# Designing an antibody Fv against a Burkholderiales acyl carrier protein

The target is an acyl carrier protein from Burkholderiales: MSNKERYDQVFEKCFSVQPGVLDEKFVYNCIPAWDSVGHMGLIAALEEEFDIMMDTEDIIEFGSYTVGIEKLKKYGVDISA

The starting Fv, with each chain numbered sequentially: VH: QVQLQQSDAELVKPGASVKISCKASGYTFTDYYMHWAKQKPEQGLEWIGYINPNSGTTKYNEKFKGKATLTADKSSSTAYMQLNSLTSEDSAVYFCKRGTVGHWGQGTTLTVSS VL: DIQMTQSPASLSVSVGETVTITCRASENIGLQLAWYQQKQGKSPQLLVYAARKLEDGVPSRFSGSGSGTQYSLKINSLQSEDFGSYYCQHFLYFPLTFGGGTRLEIK

A model of the two together, with the target as the first chain:
């Protein structure tokens, strides 16, 4: 399973969304489930999936599906590869 | 700048097939799903389906299963939609779009003339 | 399938008026709705996403509202460049259906 598929599945499971709807407009608070509690659940699921520990600044700045792709590069996770 | 450049208008006979292209630039092609939509003259829009350009995984509106086939070529950053067994009901403008609400191609007009 | 019922089907209004277009989903779509504007002969352009968030570059006279099954697009102080067609679309699950559209004509 590609890193993109793994990344998308985390979003799908956390927010009960289909992977085909994920793009730069899928942002914090775009659905009720992505609130502060849902955000920390998303981060924890990504950390588990990719075996990483995100810095507090990166967690706070993780404001969208596409921003998350860029943030994960810092941790050696290349979603595009 | 994100751009989706679609192939030129097509005039075809009933029963034929056509392959519409959508060349992407200005972003990483494999990071986003490519969606397709149909708009008949003076009518609304219909969602056809999407393709994940990274894996080739597709999803289709049930109405378009068997009619449309979605593919992608990573090396050319181009998505394709093939439409088979064309009838006059397939005459429409077809759009590609990046993601669900994102950037749209300029549209490709298909005319099926009997 | 989720049916998206958009109203009115057409509307003829003067510059400066306030217009409201509505979109009703056959079930709760949880803000997973966008609004598009389409000028004659052009591709649709995103106005509002996530039901209420204005796309960058869209004039502030446009706004989206609603929740659950009922959503609205409002245009305050209508301008001549606002004529065209408007569509809603949901993104909850397949198929990702559009509303039937609203043709906005400037009187």
């Amino acid at each position: 399973m590609s890193n993109k598929e793994r990344y998308d599945q985390v979003f799908e499971k956390c927010f009960s969304v289909q992977p085909g709807v994920l793009d730069e407009k899928f942002v914090y608070n775009c659905i009720p489930a992505w609130d502060s509690v849902g955000h920390m659940g998303l981060i924890a699921a990504l950390e588990e999936e990719f075996d990483i520990m995100m810095d507090t600044e990166d967690i706070i700045e993780f404001g969208s599906y596409t921003v998350g792709i860029e943030k994960l590069k810092k941790y050696g996770v290349d979603i595009s590869a | 700048q994100v751009q989706l450049q679609q192939s030129d208008a097509e005039l075809v006979k009933p029963g034929a097939s056509v392959k519409i292209s959508c060349k992407a630039s200005g972003y990483t092609f494999t990071d986003y799903y490519m969606h397709w939509a149909k708009q008949k003259p003076e009518q609304g829009l219909e969602w056809i389906g999407y393709i994940n350009p990274n894996s080739g995984t597709t999803k289709y509106n049930e109405k378009f299963k068997g009619k449309a086939t979605l593919t992608a070529d990573k090396s050319s950053s181009t998505a394709y939609m093939q439409l088979n067994s064309l009838t006059s009901e397939d005459s429409a403008v077809y759009f590609c779009k990046r993601g669900t609400v994102g950037h749209w191609g300029q549209g490709t007009t298909l005319t099926v003339s009997s | 399938d989720i049916q998206m019922t958009q109203s009115p089907a057409s509307l003829s209004v003067s510059v400066g008026e306030t217009v409201t277009i509505t979109c009703r989903a056959s079930e709760n779509i949880g803000l997973q709705l966008a609004w598009y504007q389409q000028k004659q002969g052009k591709s649709p352009q995103l106005l509002v996403y996530a039901a209420r968030k204005l796309e960058d570059g869209v004039p502030s006279r446009f706004s989206g509202s609603g929740s659950g099954t009922q959503y609205s697009l409002k245009i305050n102080s209508l301008q001549s460049e606002d004529f065209g067609s408007y569509y809603c679309q949901h993104f909850l699950y397949f198929p990702l259906t559009f509303g039937g559209g609203t043709r906005l004509e400037i009187k």

All structures and binding outcomes here are computed predictions, not measurements.

## 1. VL K53R

Does VL K53R, in CDR-L2, tend to improve or spoil predicted binding? It tends to spoil it relative to the parent, the best design so far, which here is the starting Fv.

The swap keeps the positive charge but replaces an amine with a broader guanidinium group. Neither version settles into a reliable pose on the target, so no contact explains the drop. The parent stays.

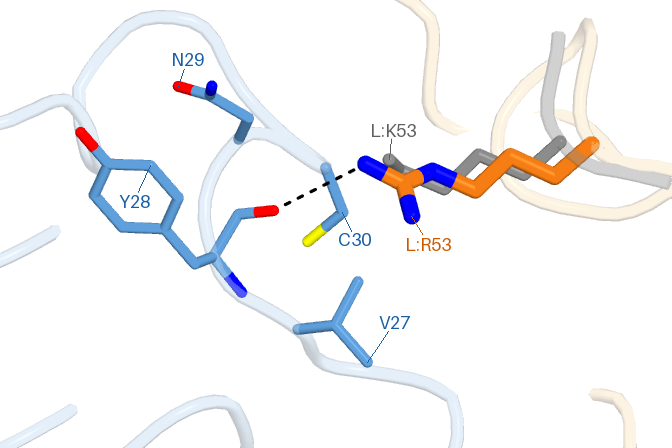
VL K53R near target V27, Y28, N29 and C30, with the old side chain in gray, the new one in orange and target residues in blue. The close-ups each come from a single predicted structure, whose polar contacts are dashed; a bond that most other predictions lack is treated as absent in the text.

## 2. VL F94W

What is the expected outcome of VL F94W, in CDR-L3? Binding is likely impaired relative to the parent.

Tryptophan enlarges an already bulky aromatic side chain. The Fv's placement remains uncertain, so we cannot tell whether the extra size is to blame. The candidate is dropped.

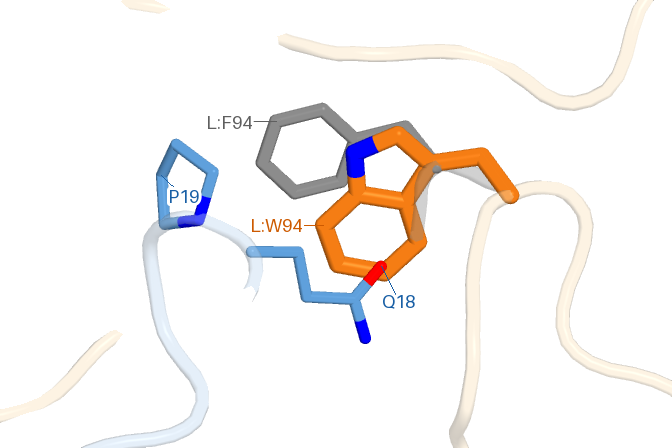
VL F94W near target Q18 and P19.

## 3. VH G99D, VL Q32L and VL K53L

Do VH G99D, VL Q32L and VL K53L together favour or disfavour binding? They are predicted to disfavour it.

This candidate puts an acid in place of a flexible CDR-H3 glycine and makes two polar positions, in CDR-L1 and CDR-L2, hydrophobic. With simultaneous changes and no dependable pose, no single swap can be held responsible. None is kept.

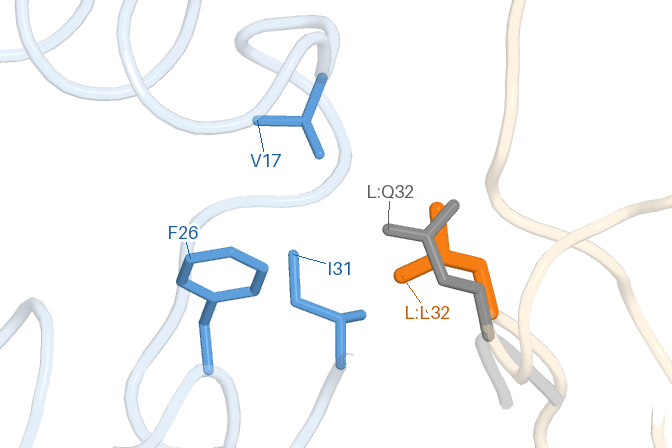
VL Q32L near target V17, F26 and I31.

## 4. VH Y50I

Does VH Y50I, in CDR-H2, tend to help or harm binding? In the prediction, it tends to harm it.

Isoleucine gives up both a flat ring and a hydroxyl that can form hydrogen bonds. Either loss might matter, but the docking is too uncertain to say. VH Y50 stays.

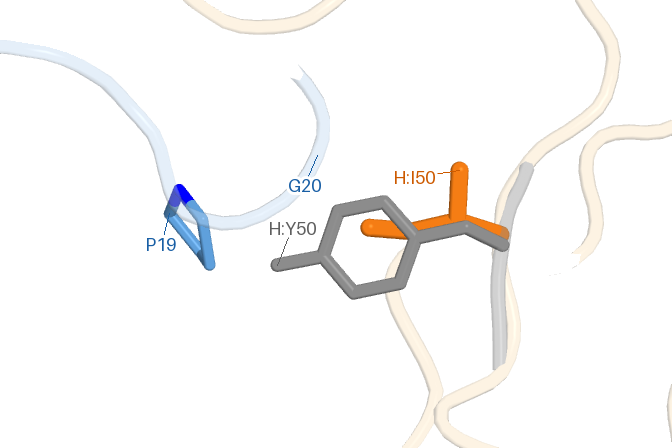
VH Y50I near target P19 and G20.

## 5. VH T100E

How should we expect VH T100E, in CDR-H3, to compare with the parent? Its binding is likely poorer.

A short, neutral side chain becomes longer and negatively charged. Glutamate is costly to bury without a partner, though neither model is firm enough to show whether that happens here. The swap is set aside.

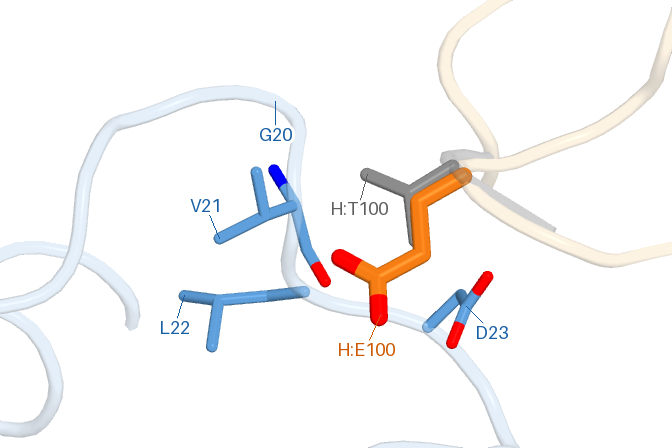
VH T100E near target G20, V21, L22 and D23.

## 6. VL F94Y

Does VL F94Y work for or against binding? It is computed to work against it.

Tyrosine keeps the CDR-L3 ring and adds a hydroxyl at its tip. Again there is no trustworthy pose to interpret, but both larger aromatics have now fared worse than phenylalanine. The parent is unchanged.

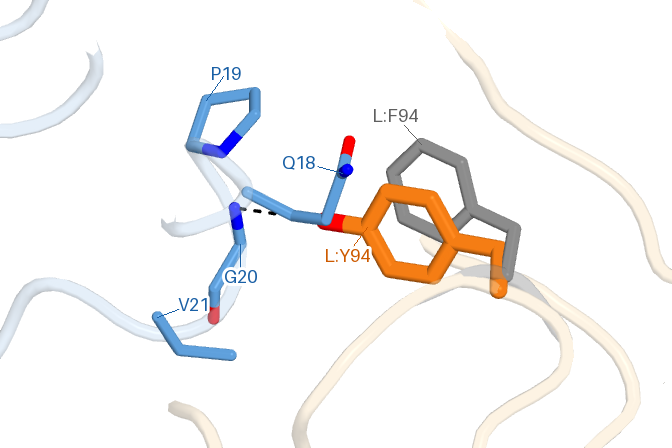
VL F94Y near target Q18, P19, G20 and V21.

## 7. VL Q32I

Would VL Q32I, in CDR-L1, tend to strengthen or weaken modelled binding? It tends to weaken it.

A flexible amide gives way to a branched hydrocarbon, and the binding arrangement stays unresolved. Leucine here was also part of a losing candidate, so nothing yet argues for a purely hydrophobic residue. VL Q32 is retained.

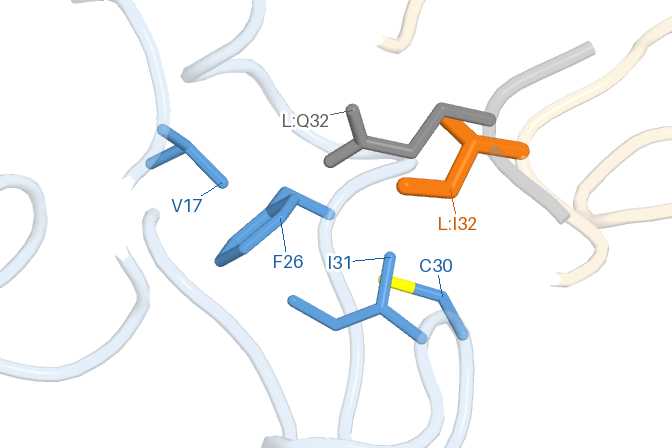
VL Q32I near target V17, F26, C30 and I31.

## 8. VH H35F

What is the forecast for VH H35F, in CDR-H1? Binding is likely worse than the parent's.

Phenylalanine preserves a ring but lacks histidine's hydrogen-bonding nitrogens. Without a settled pose, their importance is only a guess. VH H35 remains.

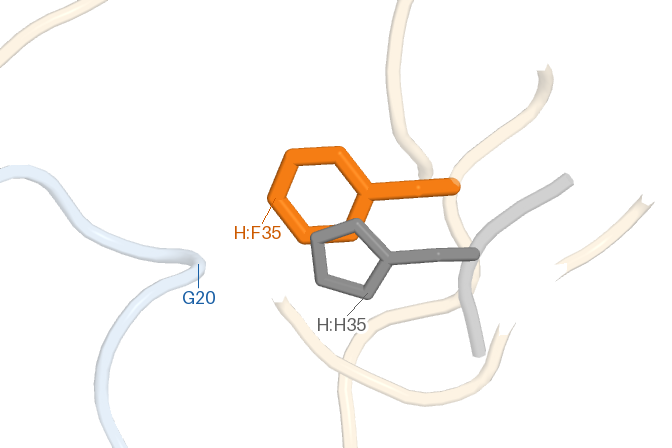
VH H35F near target G20.

## 9. VL F94N

Is VL F94N favourable or unfavourable for binding? It is predicted to be favourable.

Where the parent had no reliable pose, the candidate has one, with VL N94 hydrogen-bonded to target Q18. Asparagine and glutamine pair readily because each amide can both donate and accept. Given the tryptophan and tyrosine results, this spot in CDR-L3 seems to prefer a compact polar group to a large ring. This candidate becomes the parent.

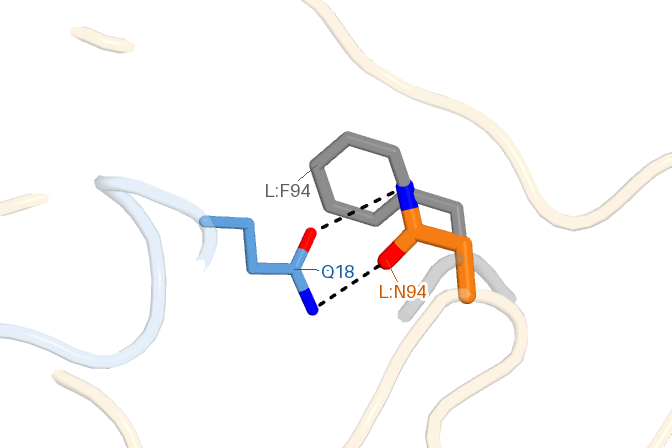
VL F94N near target Q18.

## 10. VH N54D, VH T100M and VL K53R

Do VH N54D, VH T100M and VL K53R together tend to improve or spoil predicted binding? They tend to improve it.

In CDR-H2, VH N54 only grazed target S2, whereas D54 forms a hydrogen bond with it, a natural role for a carboxylate. VH M100 keeps threonine's packing on target V21 and its backbone hydrogen bond to target D23, but gives up the side-chain bond to that residue. VL R53 rests on target V27 as lysine did, and adds a hydrogen bond to the backbone of target Y28. Elsewhere, the bond from VL N94 to target Q18 disappears.

The gain belongs to the set. VL K53R alone hurt the starting Fv, so its value may depend on its surroundings. All three swaps carry forward.

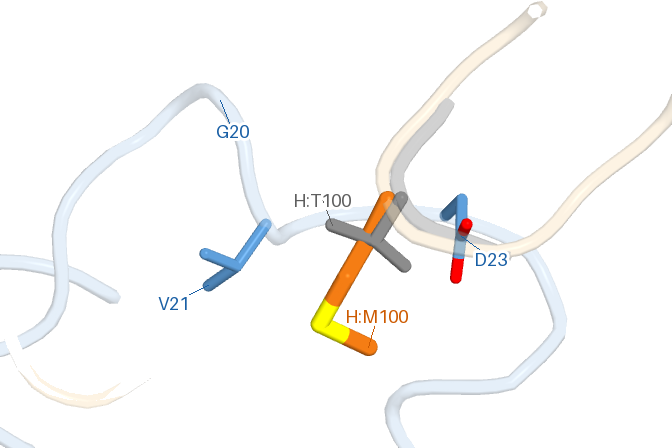
VH T100M near target G20, V21 and D23.

## 11. VH Y32F

What do we expect from VH Y32F, in CDR-H1? Binding is likely improved relative to the parent.

Both rings lie against target D23 and T66, and the tyrosine hydroxyl showed no hydrogen bond to the target. Removing it may spare the cost of drawing an unpaired polar group out of water. VL N94 also regains its bond to target Q18, though the local contacts do not show why. This is the new parent.

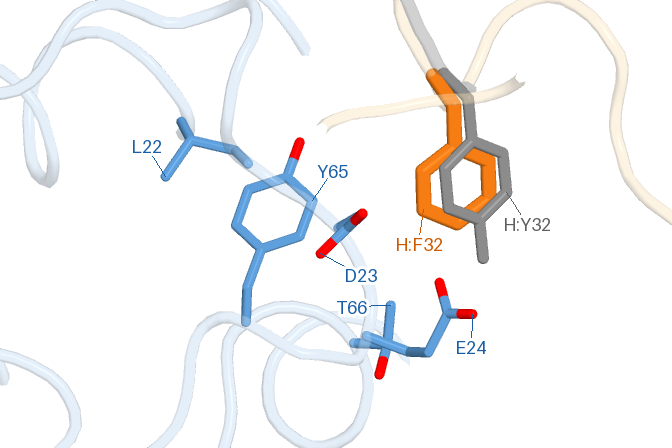
VH Y32F near target L22, D23, E24, Y65 and T66.

## 12. VH F32I

Does VH F32I favour or disfavour binding? The prediction is that it favours it.

Isoleucine stays against target D23 but trades target T66 for Y65, and the neighbouring VH D31 now packs against target I69. Across tyrosine, phenylalanine and isoleucine, the smaller nonpolar side chain does best, perhaps because it lets CDR-H1 sit more snugly on this target helix. The swap is kept.

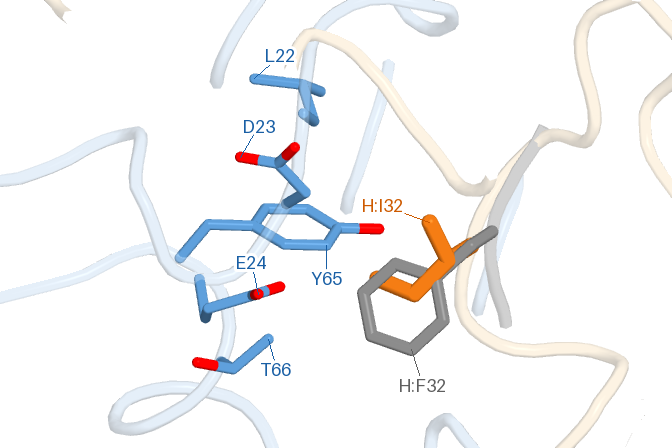
VH F32I near target L22, D23, E24, Y65 and T66.

## 13. VH M100T, VL R53L and VL Y93K

Do VH M100T, VL R53L and VL Y93K tend to raise or lower predicted affinity? Together they tend to lower it.

Threonine restores the side-chain hydrogen bond to target D23 but loses the contact that methionine makes with target K25 in this parent. VL L53 hardly reaches target V27 and cannot replace arginine's bond to the target Y28 backbone. In CDR-L3, VL position 93 just brushes target Q18 with either residue.

Lost reach at VH 100 and VL 53 is a plausible cause, but the effects cannot be separated. The parent stands.

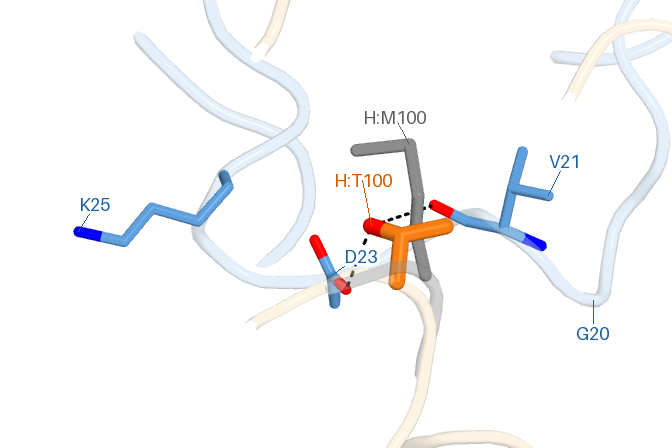
VH M100T near target G20, V21, D23 and K25.

## 14. VH G99S

How is VH G99S, in CDR-H3, expected to fare? Binding is likely to be greatly impaired.

Glycine makes only glancing contact with target G20 and D23, while serine packs against D23 and hydrogen-bonds to it. However, VH M100 loses its backbone bond to target D23, VH I32 leaves target Y65, and VH Y50 no longer packs on target Q18.

Even a small side chain may crowd this spot or reshape the loop, which would also fit the losing candidate that carried VH G99D. A new hydrogen bond is a poor trade when it unsettles the surrounding interface. Glycine stays.

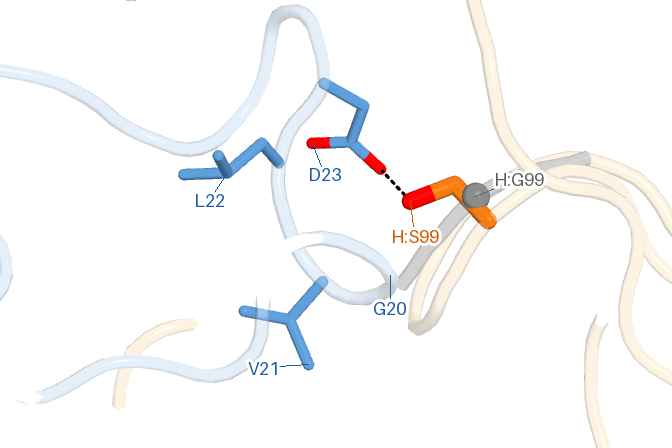
VH G99S near target G20, V21, L22 and D23.

## 15. VH R98A

Does VH R98A, in CDR-H3, work for or against binding? It is predicted to work strongly against it.

Arginine forms a salt bridge with target E24, whereas the short, uncharged alanine makes no lasting target contact. VH I32 also slips off target Y65. VL R53 gains a hydrogen bond to the backbone of target N29, but this apparently falls well short of compensating. The charge pair probably helps anchor the loop, and VH R98 is retained.

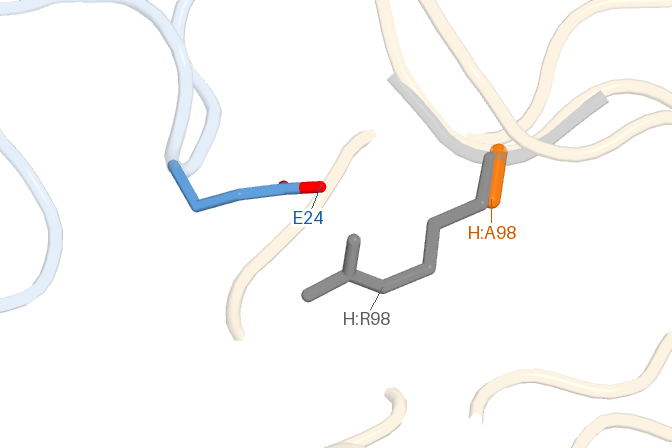
VH R98A near target E24.

## The best design and what the target wants

Candidate 12 is the overall best, with a confidently modelled interface and predicted binding far better than the starting Fv's. It carries VH Y32I, N54D and T100M, and VL K53R and F94N.

Its sequence is: VH: QVQLQQSDAELVKPGASVKISCKASGYTFTDIYMHWAKQKPEQGLEWIGYINPDSGTTKYNEKFKGKATLTADKSSSTAYMQLNSLTSEDSAVYFCKRGMVGHWGQGTTLTVSS VL: DIQMTQSPASLSVSVGETVTITCRASENIGLQLAWYQQKQGKSPQLLVYAARRLEDGVPSRFSGSGSGTQYSLKINSLQSEDFGSYYCQHFLYNPLTFGGGTRLEIK

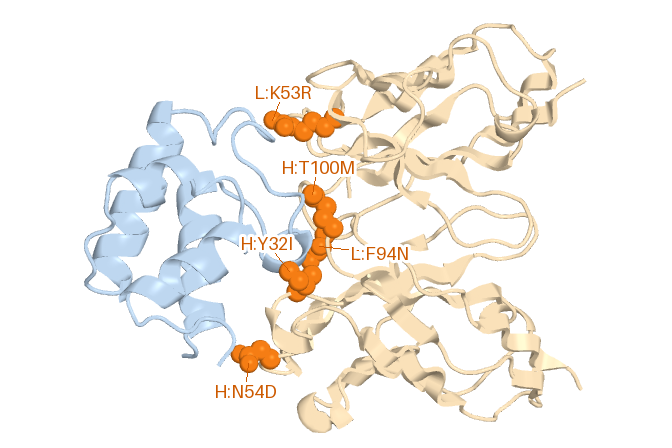
The whole final complex, with the target in pale blue, the binder in pale orange and side chains that differ from the start as orange spheres.

The predictions favour a close fit between CDR-H3 and the target stretch from G20 to K25. That means a long, positive VH R98 facing target E24 and a glycine at VH 99. The backbones of VH M100 and V101 bond to target D23, while methionine's flexible, nonpolar side chain lies on target V21 and K25. Target K25 also packs against VH V101 and VL Y49 and forms a salt bridge with VL E55.

Around target Q18 and G20, the models favour hydrogen-bonding side chains. VL N94 and VH Y50 bond to target Q18, and VH H35 to the target G20 backbone, which may explain the earlier losses at VH 50 and 35. Beside target Y65, they prefer a compact hydrophobic residue at VH 32. An acid at VH 54, facing target S2, and an arginine at VL 53, reaching the target Y28 backbone, also appear useful, although they and VH M100 succeeded only as a group.

Above all, the predictions advise against adding a side chain at VH 99 or removing the salt bridge at VH 98. With less structural certainty, they also discourage large aromatics at VL 94, glutamate at VH 100, and purely hydrophobic replacements at VH 35, VH 50 and VL 32.